User: The target is a putative Ltp-like surface lipoprotein domain from Mycobacterium: MGSIGNNNHTSSTSAKSGGTTATVAVAPPVAPTTTKSGFTPAQDNAIAKAKSYLAYTGFSKQGLIKQLEYDKFSTADATFAVEQIEATGGVDWNEQAVKKAKSYLSYSSFSKDGLINQLEYDGFTPSEAEYGANVAYGG

The starting 80-residue minibinder is: DEEEEEEEEIERLLFIQDIYIKLKEIKETKSANKYVQIVFNYGSMAQYIYENPSLTEEELELIKEIFELFRELAQEIASQ

A model of the two together, with the target as the first chain:
Amino acid sequence: MGSIGNNNHTSSTSAKSGGTTATVAVAPPVAPTTTKSGFTPAQDNAIAKAKSYLAYTGFSKQGLIKQLEYDKFSTADATFAVEQIEATGGVDWNEQAVKKAKSYLSYSSFSKDGLINQLEYDGFTPSEAEYGANVAYGG
Amino acid sequence: DEEEEEEEEIERLLFIQDIYIKLKEIKETKSANKYVQIVFNYGSMAQYIYENPSLTEEELELIKEIFELFRELAQEIASQ
């Protein structure tokens, strides 16, 4: 009996922990190719991650860039991603300030001026912070 | 349809796991005061996700661990 012949097992599952399946790239990297968008994969991924974050909580422009840098995107890719979303109308920083202000008010009591100060600390411009605090506090 | 929902649940779980790993790293490296905004961003995201009524038991357990990490890190930040 060819006892060797019957283990057509699908190797698939490293059930261990996650992500150990890196049959890693063994060849030296070549220049990155662009994707269908015309951007590099790093740029596309940074854009996708930024959109995810904007869906979950309010961010200032600088705060979102810093979050992407923490995720190990280069400063250039993080800045590109956020500015691309901004340029294509995918974010309104005044509305982000409103979203962040409402989140703060759900956790704690702030005077309006205290809320403005907190939003500026988060990286919102003075105009955005004032807009966000005014809308969230009055309405 | 069931496959689309399963894929969305997997993506959500991976996102929650990433938050957990990154907060745990911040705690282990004692870097909360360097990353104050990151810590509060993750706390806010975890709260938003927690409000989803369709979370699995695994996701709920992980979110609760994230809240514990967040409280510890927020306390470290406040003690400065």

Where do they meet?

Reply: The binder's first two helices lie against a mostly helical, tyrosine-rich surface. Binder F15 and M45 rest on target Y53 and Y56, while I26, Y35, I38 and Y42 gather around target Y70. Binder D18 and K22 form salt bridges with target K49 and D71, respectively. Every structure and binding outcome here is computed rather than measured.

User: Do the binder mutations Q37N, Q47F and Y48A tend to improve or spoil binding?

Reply: They are predicted to improve it, making this variant the running best. All three sit in helix 2. N37, like Q37, only grazes target Y121 and D122, F47 finds no steady partner, and A48 gives up most of the tyrosine's contact with target Y56. These contacts don't explain the gain.

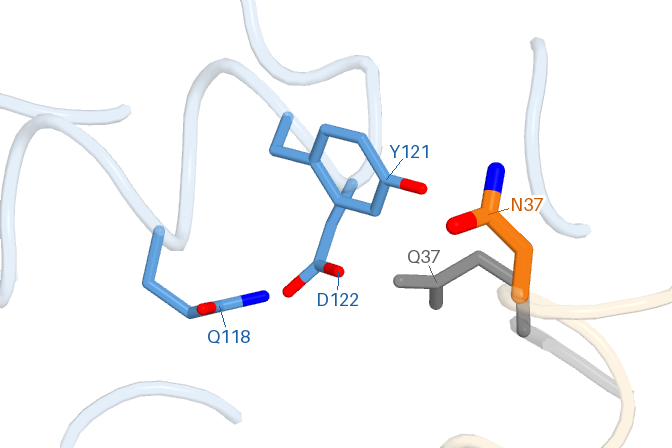
Q37N near target Q118, Y121 and D122, with the old side chain gray, the new one orange and target residues blue. These views use one predicted model apiece and draw its polar contacts as dashes; a bond that most other predictions lack is treated as absent in the text.

User: Would R12Y with D18G be a gain or a loss?

Reply: A large predicted loss. In helix 1, Y12 settles against target Y56, but G18 cannot bridge to target K49, and the bridge from K22 to target D71 also disappears. Lost charge pairing and glycine's poor fit in helices probably outweigh the new packing.

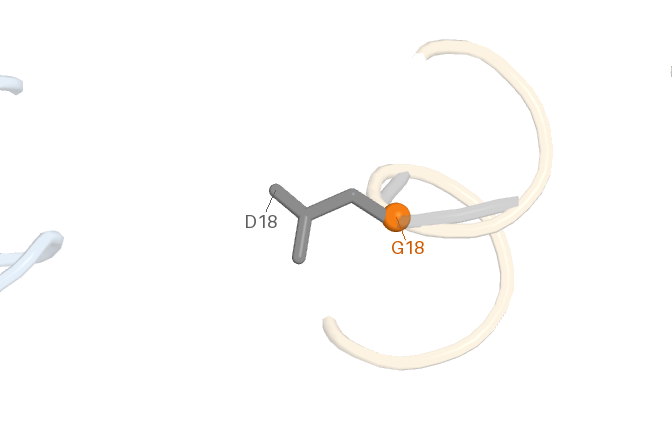
D18G, with the old binder laid onto the new pose.

User: Is F15L with F70L better, worse or the same as the running best?

Reply: Worse, by prediction. L15 keeps target Y56 but loses Y53, suggesting that leucine cannot span both rings. Binder position 70, in helix 3, has no steady target contact either way, though it could matter for folding.

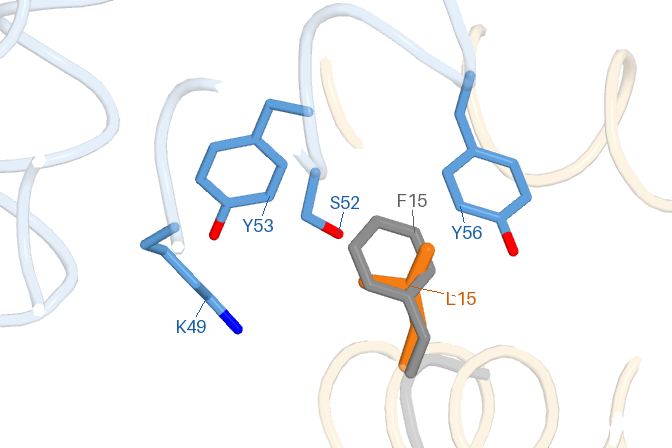
F15L with target K49, S52, Y53 and Y56.

User: Should E11K with M45I be avoided?

Reply: No, predicted binding rises, and this becomes the running best. I45 keeps target Y53, Y56 and T57 while releasing F59. Binder F15 now reaches target K49, and Y42 gains a hydrogen bond to target D71. Isoleucine may seat more snugly, but K11, despite having no steady contact, could contribute through charge.

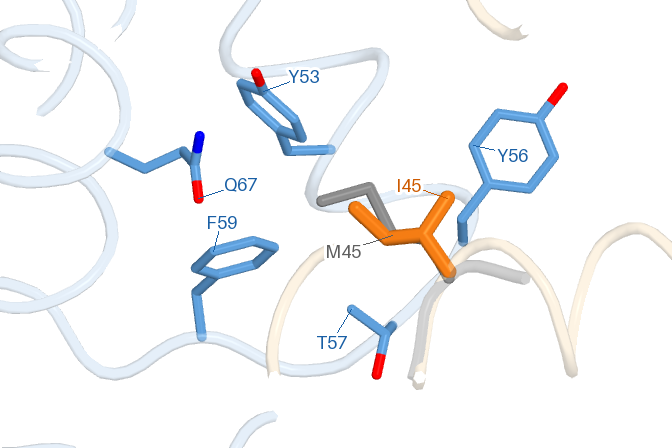
M45I with target Y53, Y56, T57, F59 and Q67.

User: Is N41Y with Y42V a gain-of-affinity variant?

Reply: No, predicted affinity is about unchanged, so the running best stays. Both original helix 2 residues hydrogen-bond to target Q67. Without them the binder adopts another pose, with Y41 on target F110 and V42 brushing Q118, so the tie doesn't show that they are dispensable in the original pose.

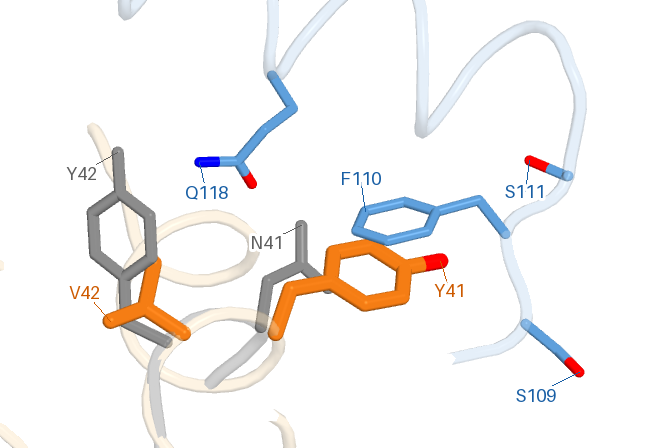
N41Y and Y42V near target F110 and Q118, with the old binder laid onto the new pose.

User: Briefly: D18Q with I26M, and binding?

Reply: Predicted to impair it severely. Q18 reduces the salt bridge with target K49 to a hydrogen bond, while M26 still lies on target Y70. The missing charge is a plausible cause, though the more flexible methionine may share the blame.

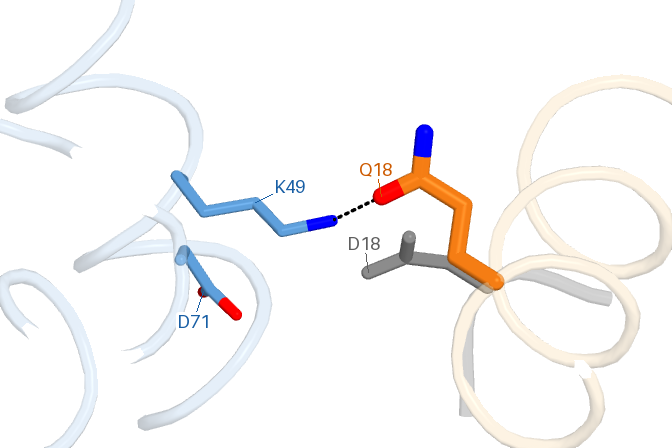
D18Q with target K49 and D71.

User: Do I38P and I49T tend to improve or spoil binding?

Reply: They are expected to spoil it badly. P38 keeps target Y70 but loses Q67, and proline probably distorts helix 2. Farther along, the smaller, polar T49 scarcely reaches target Y56, which isoleucine covers.

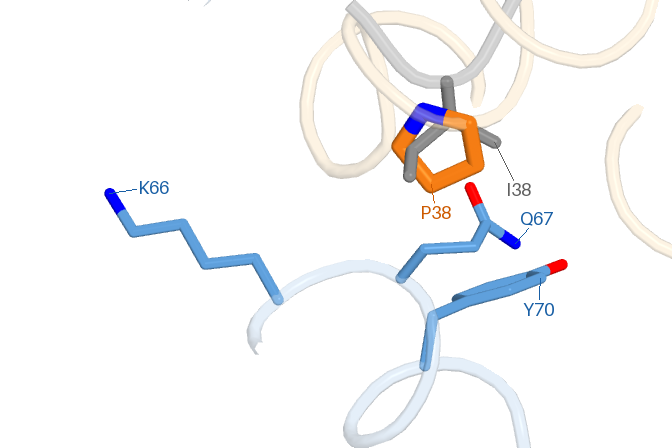
I38P with target K66, Q67 and Y70.

User: Would F15Y with I38W be a gain or a loss?

Reply: A heavy loss in the model. The binder changes pose: Y15 leaves the patch around target Y53 and Y56 for Y104 and Y107, and W38 has no stable contact. The original fit may lack room for the added hydroxyl, the bulky indole, or both.

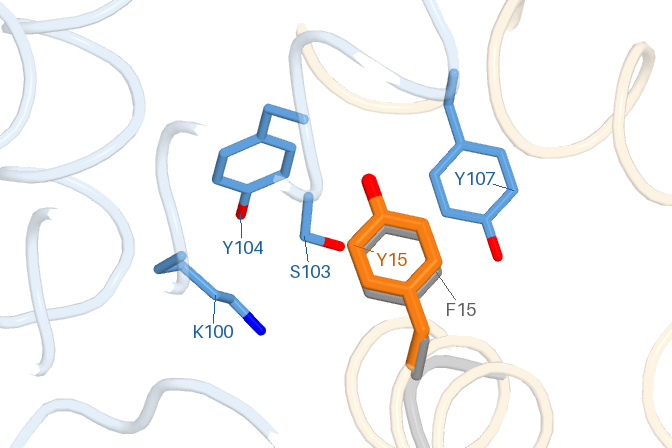
F15Y near target Y104 and Y107, with the old binder laid onto the new pose.

User: How does K22N with I38S compare with the running best?

Reply: Far worse, by prediction. N22 hydrogen-bonds to target Y70 and D71 but loses the salt bridge. S38 hydrogen-bonds to target Q67 instead of packing against Q67 and Y70. Small polar groups seem poor substitutes for charge pairing and nonpolar cover here.

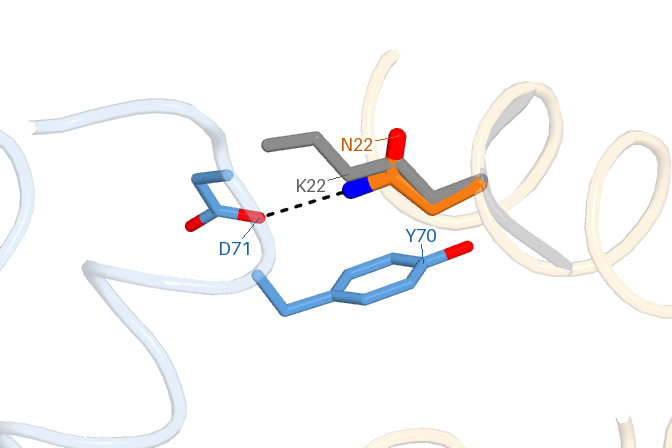
K22N with target Y70 and D71, with the old binder laid onto the new pose.

User: Should Y35S with Y42I be avoided?

Reply: Yes, predicted binding drops sharply. S35 hardly reaches target Y70, where the tyrosine rests, and I42 loses the hydrogen bonds to target Q67 and D71. Both replacements are probably too short, and isoleucine also lacks a hydroxyl.

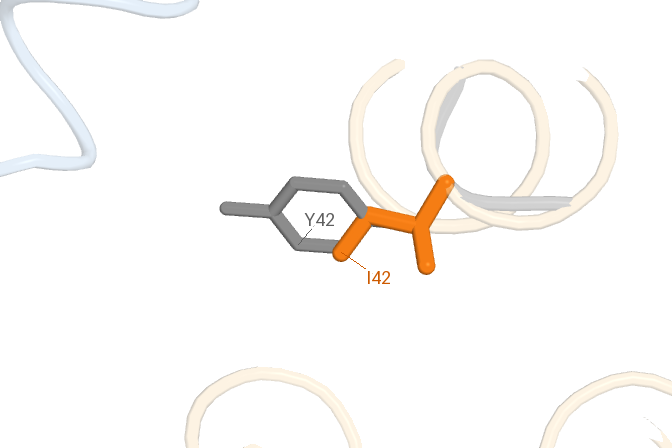
Y42I, with the old binder laid onto the new pose.

User: Is I45M with F47Q a gain-of-affinity variant?

Reply: No, it reduces predicted affinity. M45 regains target F59, but Q47 only skims target Y107, which F47 packs against in the running best. Undoing both earlier mutations suggests that at least one is useful, without showing which.

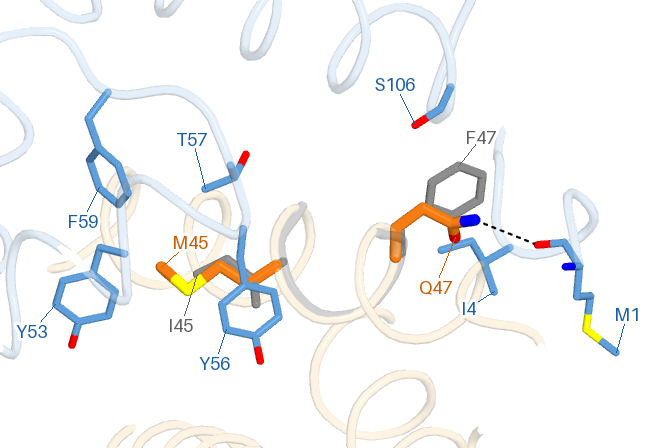
I45M and F47Q with target Y53, Y56, T57 and F59, with the old binder laid onto the new pose.

User: Briefly: I38P with Y42M, and binding?

Reply: Modelled binding is greatly impaired. P38 loses target Y70 and only brushes Q67. M42 reaches Y70 but cannot replace tyrosine's hydrogen bonds, and binder N41 loses its bond to Q67 too. Helix distortion may again contribute.

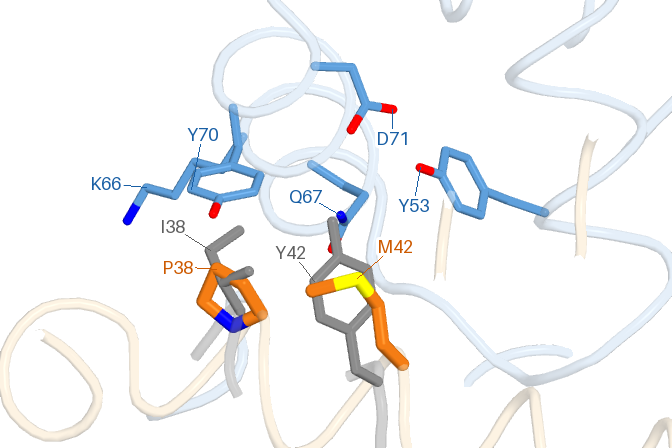
Y42M and I38P with target Q67, Y70 and D71.

User: Do F15K and I49L tend to improve or spoil binding?

Reply: The prediction is that they spoil it badly. K15 abandons the packing on target Y53 and Y56 and brings positive charge near target K49, whose bridge to binder D18 disappears. L49 still meets target Y56, making the lysine the likelier cause.

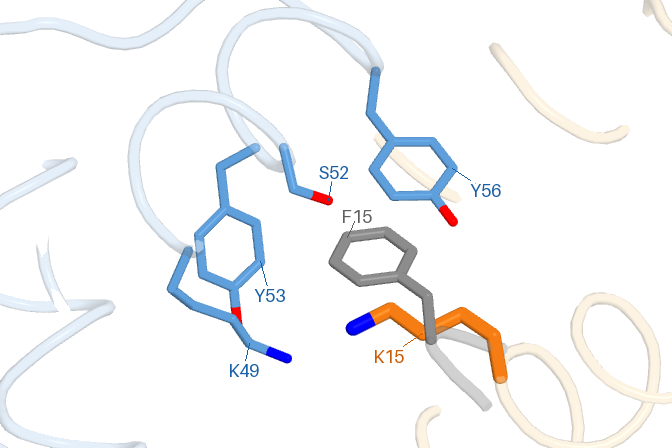
F15K with target K49, S52, Y53 and Y56.

User: Would E25S with I49L be a gain or a loss?

Reply: Neither, in the model, and the running best stands. Position 25 in helix 1 has no steady contact either way, and leucine covers target Y56 as isoleucine does. This tolerance further implicates F15K in the previous loss.

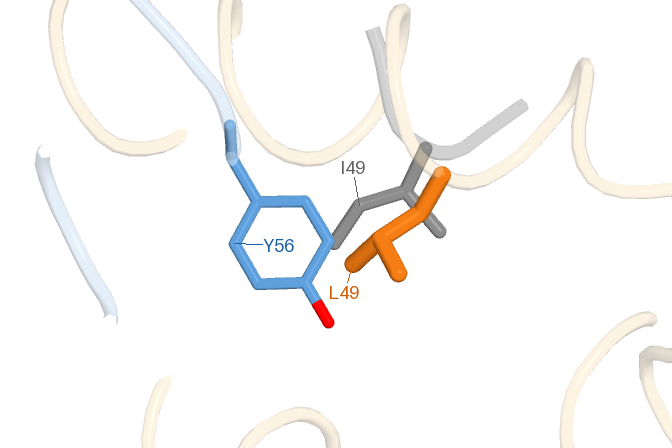
I49L with target Y56.

User: Is the F15L, K22F and I38V variant better, worse or the same?

Reply: Predicted to be much worse. The pose shifts, L15 retains only target Y56, and V38 keeps target Y70 but loses Q67. F22 also lies on Y70, but both salt bridges, to target K49 and D71, are gone. Nonpolar contact alone apparently cannot compensate.

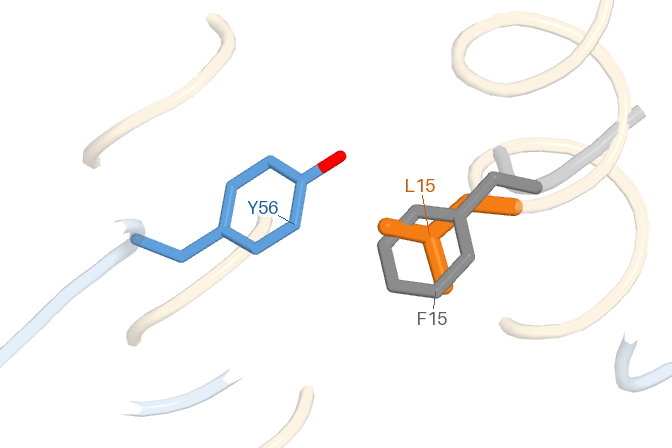
F15L with target Y56, with the old binder laid onto the new pose.

User: Should I26M with I49N be avoided?

Reply: Yes, computed binding falls steeply. M26 stays on target Y70, and N49 still touches target Y56, adding a hydrogen bond to its backbone. However, binder A48 loses Y56, and Y42 loses its bond to target D71. Burying a polar amide may be costly, but I26M appears in an earlier large loss too.

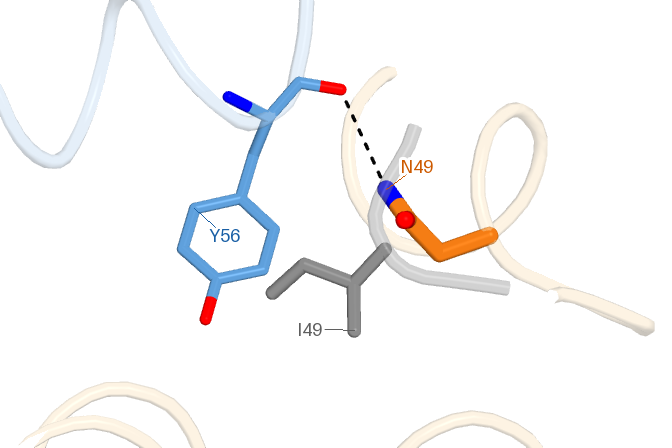
I49N with target Y56, with the old binder laid onto the new pose.

User: Is V36L with I38K a gain-of-affinity variant?

Reply: No, predicted affinity declines. Position 36 in helix 2 has no steady contact with either side chain. K38 keeps target Y70 but loses Q67, and the pose shifts, breaking hydrogen bonds from binder N41 and Y42. A long, charged side chain seems to fit here less well than isoleucine.

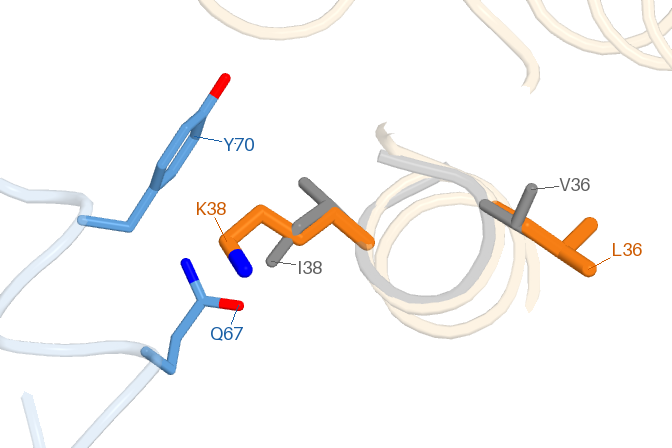
I38K and V36L near target Q67 and Y70, with the old binder laid onto the new pose.

User: Briefly: V36K with S44F, and binding?

Reply: Predicted to improve it, giving a new running best. In helix 2, S44 touches target T57 and hydrogen-bonds to Y107, whereas F44 nestles against target K100, S103, Y104 and Y107. K36 merely grazes target Y121, so the ring probably supplies the gain, though neither mutation is tried alone.

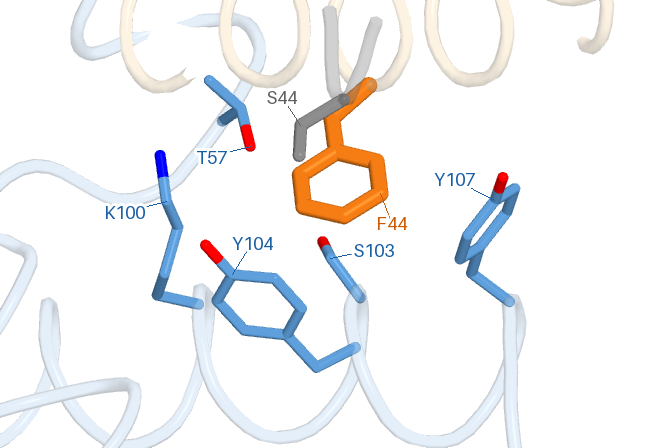
S44F with target T57, K100, S103, Y104 and Y107.

User: Which design is best overall, and what does this target want?

Reply: That last variant, carrying E11K, V36K, Q37N, S44F, M45I, Q47F and Y48A, has a confidently modelled interface and is predicted to bind far better than the start: DEEEEEEEEIKRLLFIQDIYIKLKEIKETKSANKYKNIVFNYGFIAFAIYENPSLTEEELELIKEIFELFRELAQEIASQ

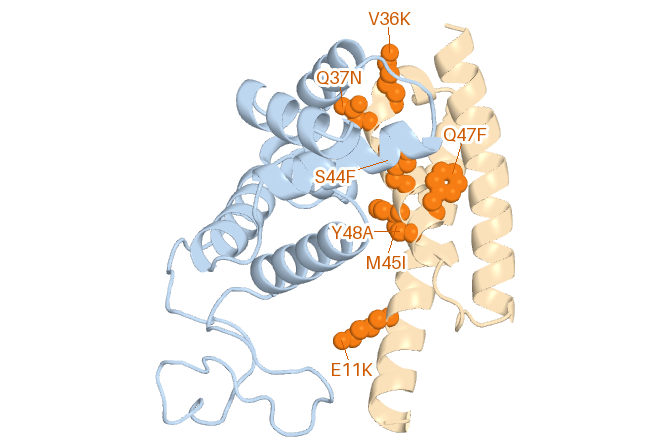
The final complex, with the target pale blue, the binder pale orange and side chains that differ from the start as orange spheres.

Reply: The predictions favor covering three tyrosine-rich patches. Target Y53 and Y56 suit phenylalanine at binder position 15, isoleucine at 45, and isoleucine or leucine at 49. Target Y70 suits binder I26, Y35 and I38. Target Y104 and Y107 accommodate an aromatic ring at 44, with binder F40 and F70 also resting on Y107.

Around that packing, they favor an acid at binder position 18 for target K49, a base at 22 for target D71, and hydrogen bonds from binder N41 and Y42 to target Q67.

They disfavor removing those charges, replacing F15 or I38, shortening both Y35 and Y42, and putting polar residues at 49. Since the mutations come in groups, these preferences are inferences, but they suggest that a new hydrogen bond rarely repays lost packing or a lost salt bridge on this surface.